Engineer: The target is a DUF3887 domain-containing protein from Bacillaceae: MLLLLLSACGGTKVDEETSEKMIQQAEGVVQLLNDQQYEELVETFDSTLKKELTEERLKEIEPILEESGDLEKFEKSSVEEKDGHYIVVLVAKHANDQRIFTVTINKSNQVSGLFVK

The starting antibody Fv, numbered sequentially along each chain, is: VH: EVKLVESEGGLVQPGSSMKFSCTASGFTFSSYSMAWVRQVPGKGLEWVANIRRDGDKTDYLDSLKSRFIISRDNAKNILYLQMSSLKSEDTATYYCARLWLVFAMDYWGQGTTLTVSS VL: DIVMTQSQKFMSTSVGDRVSVTCKASQNINGFLAWYQQKPGQSPKALIYSASIRFSGVPDRFTGSGSGTDFTLTINNVQSEDLAYFCQQNDNNPWTFGGGTKLEIK

Co-folded model of the target and the binder:
């Protein structure tokens, strides 16, 4: 498993048990997004993200995500902790393309950031 | 609406095998990890096993690991529990459950009762 | 294994009361605690995850609190259908449940 090494940039390494749990949570969040389960997805958000990334906004990016085709598997992942947040990076294989998702999880286990490349 | 329906339970003798199925509807089954939990009379709730959404990883209560197999068929929306070498202590109501991410079982079936008795 | 202890098996209460159900873990579970309600003859229903986050549709009269090893489910305005409550940790395998607390409504 390839570790994305930005630990010299102030991130703290996370123990394996916690990393595995955060990765599973982030994969579940990305799965909700790719399956267009927007009501459930928004329920995972903290209050700030709920205001910024509504179901309506998620529907607007739907065509962009659909260009990659169906999500097939997660190939690589990393977790670091920074400023009270877990930052999970997932490399996902889709039918037509590869995507990188970044899921930020706060210490109350809510999603505080969701980014896709 | 989310619905989980376990197959019919039964009365079996010690040493028997039994397979439960759980048919899921009202949600995208392949997006969710699933679990079996049993409720033992007098002993309460006991986690049996989890299976990841794609079926690639399973976890078991250690004491059941050699005798119980969790599996899933994402094309048919069915979760399974194969139980072998059944003992009287396996007598319980078995629940199929959907996992909410890594946190909890957010939806449970109605339960199906297994009685293992001579 | 992490042992989850609900020290009170039964609690007497009345409709409208405020009740606190406690749950103690044998070690720090990092806030990975869920609460369930179970009515007689029914399967459990999820109330709270991550110690304090209510599931959608759960009334705000249910409040989860605590950290480390000590957790509390507070039930305001007890209803006639509020019967049994279980805690569960999912920090480590095996996932384990408390023994349950049954409310006896007078």
């Amino acid at each position: 498993m390839l570790l994305l090494l930005l630990s010299a940039c102030g991130g703290t390494k996370v123990d394996e048990e916690t990393s595995e749990k955060m990765i599973q949570q982030a994969e579940g969040v990305v799965q909700l997004l790719n399956d267009q389960q927007y009501e459930e997805l928004v329920e995972t958000f903290d209050s700030t993200l709920k205001k910024e990334l509504t179901e309506e906004r998620l529907k607007e990016i739907e065509p962009i995500l659909e260009e990659s085709g169906d999500l097939e598997k997660f190939e690589k992942s990393s977790v670091e902790e920074k400023d009270g947040h877990y930052i999970v990076v997932l490399v996902a294989k889709h039918a037509n393309d590869q995507r990188i998702f970044t899921v930020t999880i706060n210490k109350s286990n809510q999603v505080s950031g969701l980014f896709v490349k | 609406e989310v619905k989980l329906v376990e197959s019919e339970g039964g009365l079996v003798q010690p040493g028997s095998s039994m397979k439960f199925s759980c048919t899921a509807s009202g949600f995208t089954f392949s997006s969710y990890s699933m679990a079996w939990v049993r409720q033992v009379p007098g002993k309460g709730l006991e986690w049996v096993a989890n299976i990841r959404r794609d079926g690639d990883k399973t976890d078991y209560l250690d004491s059941l690991k050699s005798r119980f197999i969790i599996s899933r068929d994402n094309a048919k929306n069915i979760l399974y529990l194969q139980m072998s070498s059944l003992k009287s202590e396996d007598t319980a109501t078995y629940y199929c459950a959907r996992l909410w991410l890594v946190f909890a079982m957010d939806y449970w079936g109605q339960g199906t009762t297994l009685t293992v008795s001579s | 294994d992490i042992v989850m202890t609900q020290s009170q098996k039964f609690m007497s209460t009345s409709v409208g009361d405020r009740v606190s159900v406690t749950c103690k873990a044998s070690q720090n579970i990092n806030g990975f605690l869920a609460w369930y309600q179970q009515k007689p003859g029914q399967s459990p229903k999820a109330l709270i995850y991550s110690a304090s986050i209510r599931f959608s549709g759960v009334p705000d009269r249910f409040t989860g609190s605590g950290s480390g090893t000590d957790f509390t489910l507070t039930i305001n305005n007890v209803q006639s259908e509020d019967l049994a409550y279980f805690c569960q940790q999912n920090d480590n395998n095996p996932w384990t449940f408390g023994g349950g607390t049954k409310l006896e409504i007078k």

Analyst: All structures and binding outcomes here are computational estimates, and none has been measured.

Engineer: VL S56, in CDR-L2, grazes target E43. Does the S56→W mutant outperform the starting design, our baseline?

Analyst: No, they are predicted to perform alike. Tryptophan rests against target E39 while VL I53 loses target Q110, possibly an even trade.

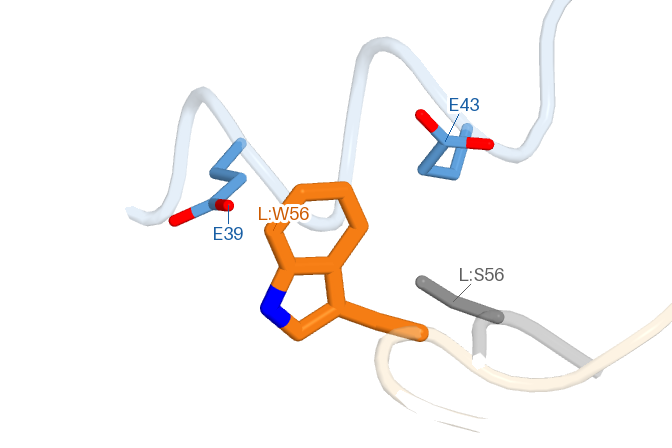
VL S56→W near target E39 and E43, with the old side chain gray, the new one orange and target residues blue. Throughout, dashed lines are the polar contacts of just the one model drawn; the text counts only contacts that most of the models share.

Engineer: VH S31 touches target Q31 and hydrogen-bonds to D35, VH L101 covers target G28 and V29, and VL N92 skims target E17. Which binds more tightly, VH S31→D + VH L101→S + VL N92→A or the baseline?

Analyst: The baseline, by a wide predicted margin. The mutant cannot be placed reliably. Serine may remove hydrophobic packing and aspartate may repel target D35, but neither swap is isolated.

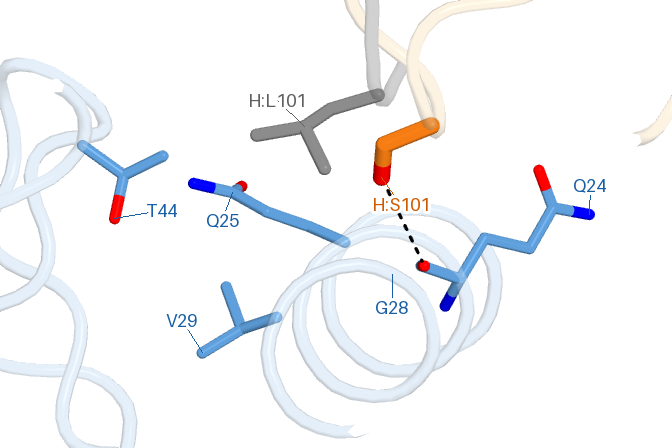
VH L101→S with target Q24, Q25, G28, V29 and T44.

Engineer: Is VH L101→F, at that CDR-H3 contact with target G28 and V29, an upgrade?

Analyst: No, it's a predicted downgrade. The ring adds target Q25, L32 and T44, and polar contacts form elsewhere, but VH R53 loses target Q31 and VH V102 loses target Q25. The bulk may unsettle its neighbours.

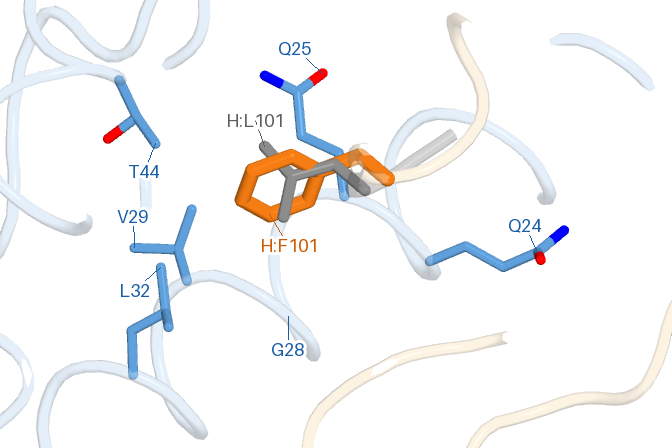
VH L101→F among target Q24, Q25, G28, V29, L32 and T44.

Engineer: Is VL S56→A, where serine brushes target E43, bad news?

Analyst: No, the prediction is neutral. Alanine makes no lasting contact, and VH S31 and R52 lose some packing. The serine hydroxyl seems dispensable.

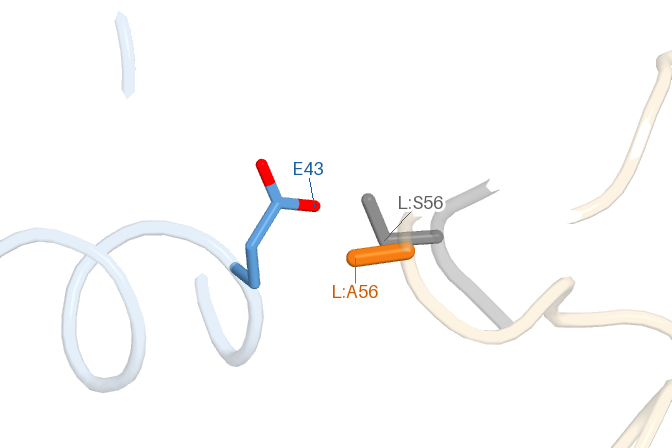
VL S56→A beside target E43.

Engineer: VH L101 meets target G28 and V29, VH F103 meets target Q25 and N109, and VL S56 skims target E43. How does VH L101→G + VH F103→I + VL S56→T change binding?

Analyst: It sharply erodes predicted binding, leaving no credible bound arrangement. Shrinking two hydrophobic CDR-H3 residues probably hollows the interface, though the swaps can't be judged separately.

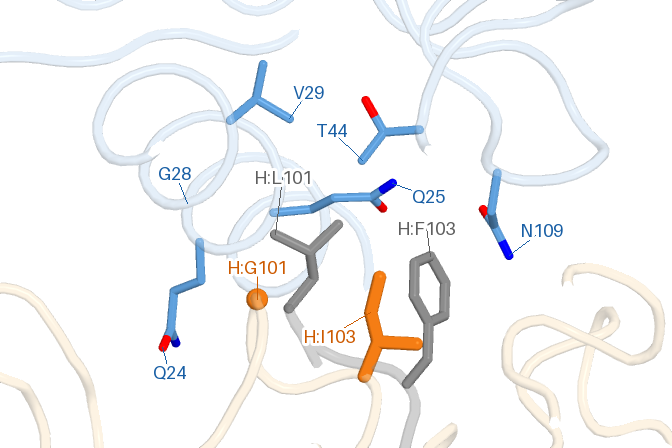
VH L101→G + VH F103→I with target Q24, Q25, G28, V29, T44 and N109.

Engineer: VH Y32 in CDR-H1 touches target Q37, VH L101 covers target G28 and V29, and VL D91 in CDR-L3 grazes target K21. Characterise VH Y32→W + VH L101→F + VL D91→E.

Analyst: Favourable: predicted binding improves, and this becomes the baseline. On the target, tryptophan meets L32 and E40, while phenylalanine spans Q25, G28, V29 and T44. Glutamate forms a salt bridge and a backbone hydrogen bond with target K21, despite lying near the like-charged E17. VH W100 trades target L32 and E40 for E43. Since phenylalanine alone fares worse, one or both companion swaps likely make the difference.

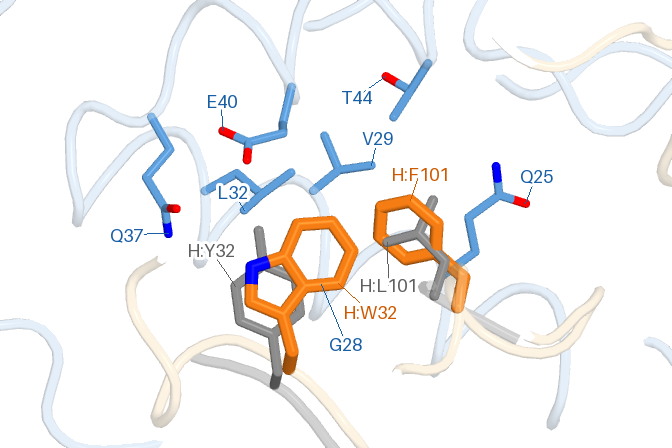
VH L101→F + VH Y32→W with target Q25, G28, V29, L32, Q37, E40 and T44.

Engineer: VH R52 leans on target Q24, VH F101 spans that helical patch, and VL S50 hydrogen-bonds to target N109. Does VH R52→W + VH F101→S + VL S50→W outperform the baseline?

Analyst: No, it is predicted to underperform badly, with no dependable placement. Losing the central ring could leave a cavity, or the tryptophans could crowd the interface.

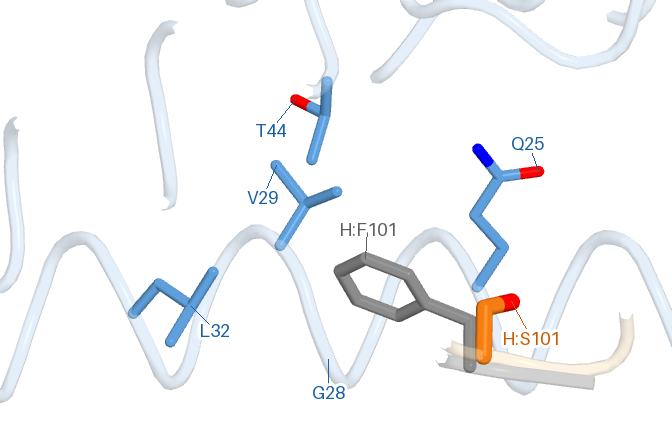
VH F101→S, overlaid on the earlier design's pose, with target Q25, G28, V29, L32 and T44.

Engineer: Framework residue VL Y49 lightly touches target N109 and Q110. Which binds more tightly, Y49→S or the baseline?

Analyst: The mutant is predicted to, so it becomes the baseline. Serine holds no steady contact, but VH T28 gains a hydrogen bond to target Q37 and VH F103 reaches target M22. Removing the ring may let the loops settle closer.

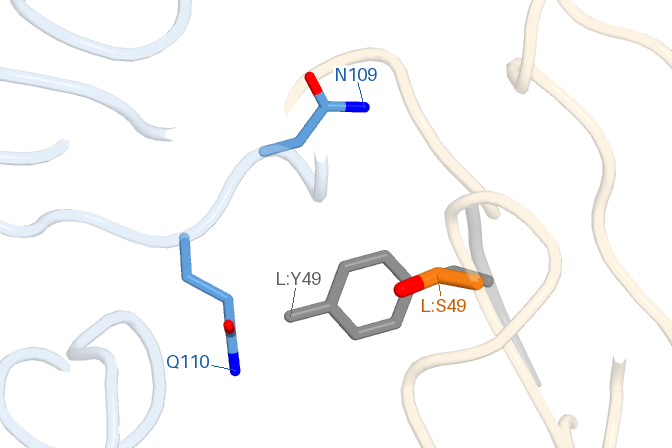
VL Y49→S near target N109 and Q110.

Engineer: VL F32, in CDR-L1, lies against target K21 and M22. Is F32→I an upgrade?

Analyst: No, it's modelled as a sideways move and isn't kept. Isoleucine retains only target K21, and VH R53 loses packing against target E27. A smaller hydrophobic residue apparently suffices.

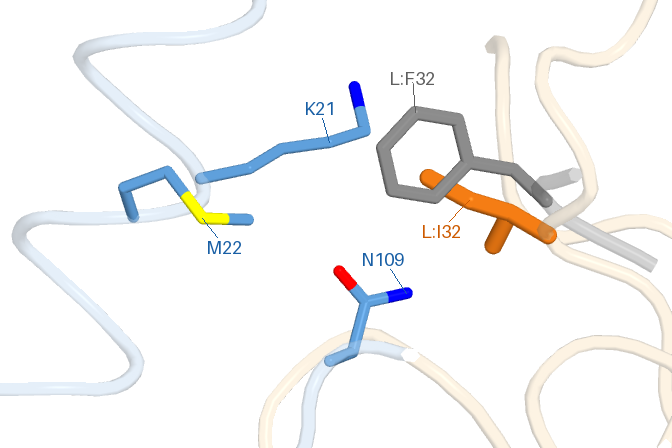
VL F32→I with target K21, M22 and N109.

Engineer: VL N90, in CDR-L3, has a backbone hydrogen bond with target K21. Is N90→R bad news?

Analyst: Yes, predicted binding suffers. The bond disappears and arginine only skims the lysine, perhaps because both are positively charged.

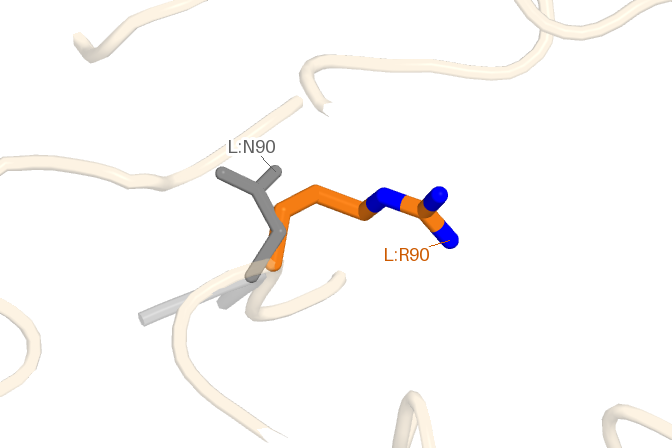
VL N90→R, with no target residue close enough to draw.

Engineer: VL I53, in CDR-L2, rests on target S108 and Q110. What does I53→S do?

Analyst: It erodes predicted binding. Serine hydrogen-bonds to the backbone of target S108, which apparently doesn't repay the lost packing.

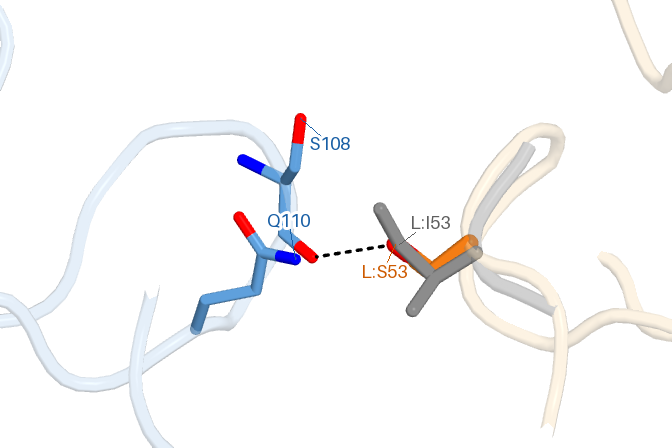
VL I53→S beside target S108 and Q110.

Engineer: VH R53, in CDR-H2, forms a salt bridge with target E27 and touches Q31. VL S56 grazes target E43, and VL N90 bonds to target K21. Characterise VH R53→Q + VL S56→D + VL N90→Q.

Analyst: Strongly unfavourable in the prediction, with no trustworthy complex. Neutral glutamine cannot keep the salt bridge, and aspartate may repel target E43, but the blame can't be apportioned.

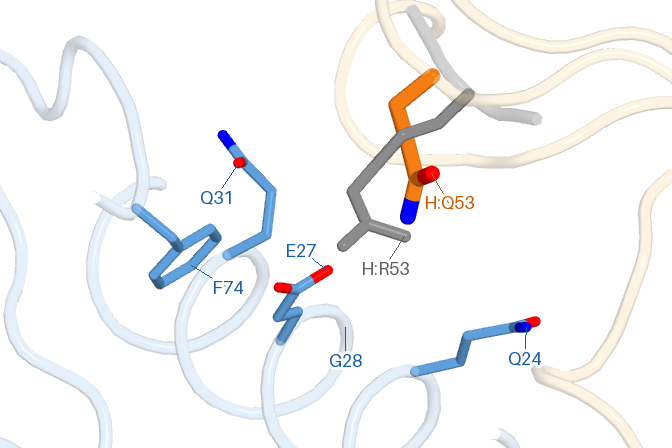
VH R53→Q with target Q24, E27, G28, Q31 and F74.

Engineer: VL E91 sits near target E17 and has a backbone hydrogen bond with target K21. Does E91→I outperform the baseline?

Analyst: No, it is expected to underperform. Isoleucine only brushes both residues. A polar partner for the lysine seems to matter more than relieving the like-charge pairing.

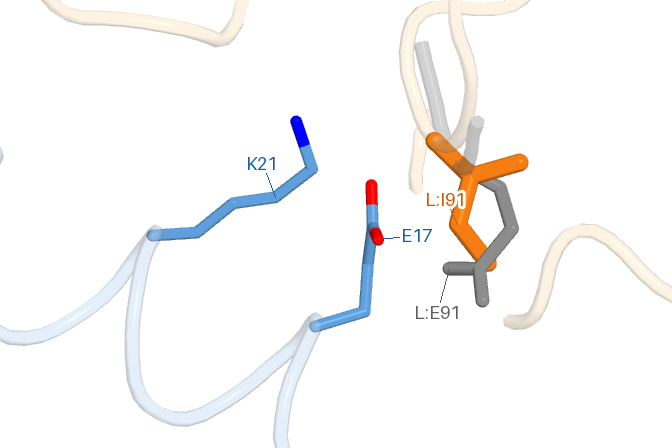
VL E91→I near target E17 and K21.

Engineer: VL S56 still just reaches target E43. Which binds more tightly, S56→Y or the baseline?

Analyst: The baseline, according to the prediction. Tyrosine packs against target E43, so the contacts don't explain the drop. Size alone is doubtful too, since tryptophan is tolerated in the starting design.

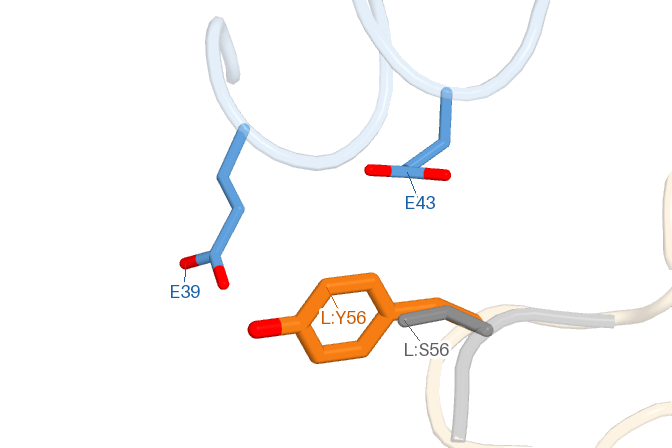
VL S56→Y near target E39 and E43.

Engineer: VH F103, in CDR-H3, contacts target M22, Q25 and N109. Is F103→L an upgrade?

Analyst: No, it's a computed downgrade. Leucine keeps only target N109, and VH R53 loses packing against target E27. The ring's breadth probably bridges the target's helix and strand.

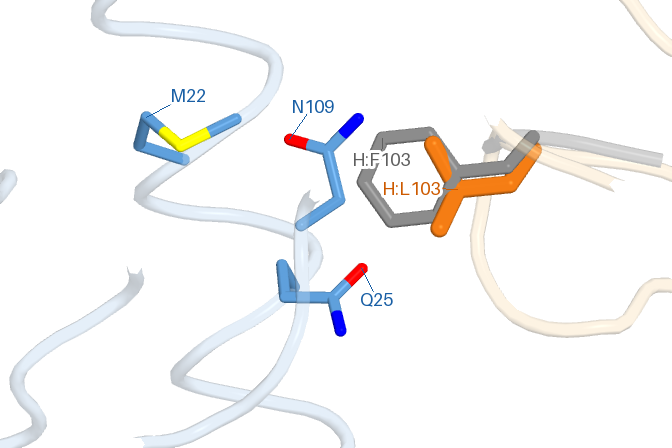
VH F103→L with target M22, Q25 and N109.

Engineer: Which design is best overall?

Analyst: The one carrying VH Y32→W + VH L101→F + VL Y49→S + VL D91→E. It is predicted to bind far better than the start, with moderate confidence in its interface: VH: EVKLVESEGGLVQPGSSMKFSCTASGFTFSSWSMAWVRQVPGKGLEWVANIRRDGDKTDYLDSLKSRFIISRDNAKNILYLQMSSLKSEDTATYYCARLWFVFAMDYWGQGTTLTVSS VL: DIVMTQSQKFMSTSVGDRVSVTCKASQNINGFLAWYQQKPGQSPKALISSASIRFSGVPDRFTGSGSGTDFTLTINNVQSEDLAYFCQQNENNPWTFGGGTKLEIK

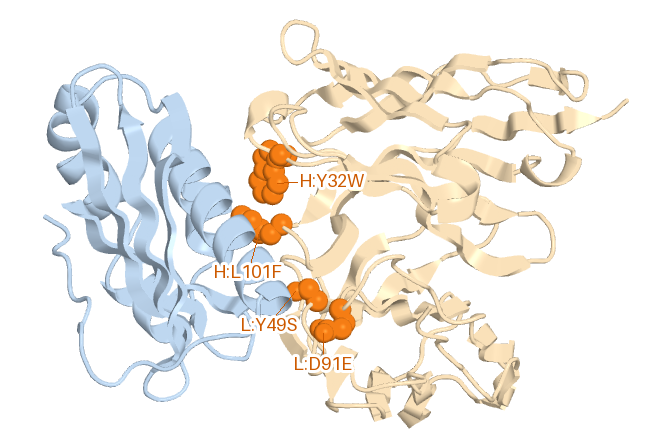
The final complex, with the target pale blue, the binder pale orange and side chains differing from the start as orange spheres.

Engineer: What does this target want from a binder?

Analyst: The predictions favour large hydrophobic side chains against its helices: VH F103 on target M22 and Q25, VH W32 on target L32, and VH F101 over target G28 and V29. The latter two are supported only together with VL E91. Around them, they favour hydrophobic VL I53, small VL S49, and polar VL N90 and E91 beside target K21. Positive VH R53 opposite target E27 probably helps too.

They disfavour shrinking VH F103 or VL I53, arginine at VL 90 and isoleucine at VL 91. Every mutant with serine or glycine at VH 101 fares far worse, though each carries other swaps, and nothing tried at VL 56 brings a predicted gain.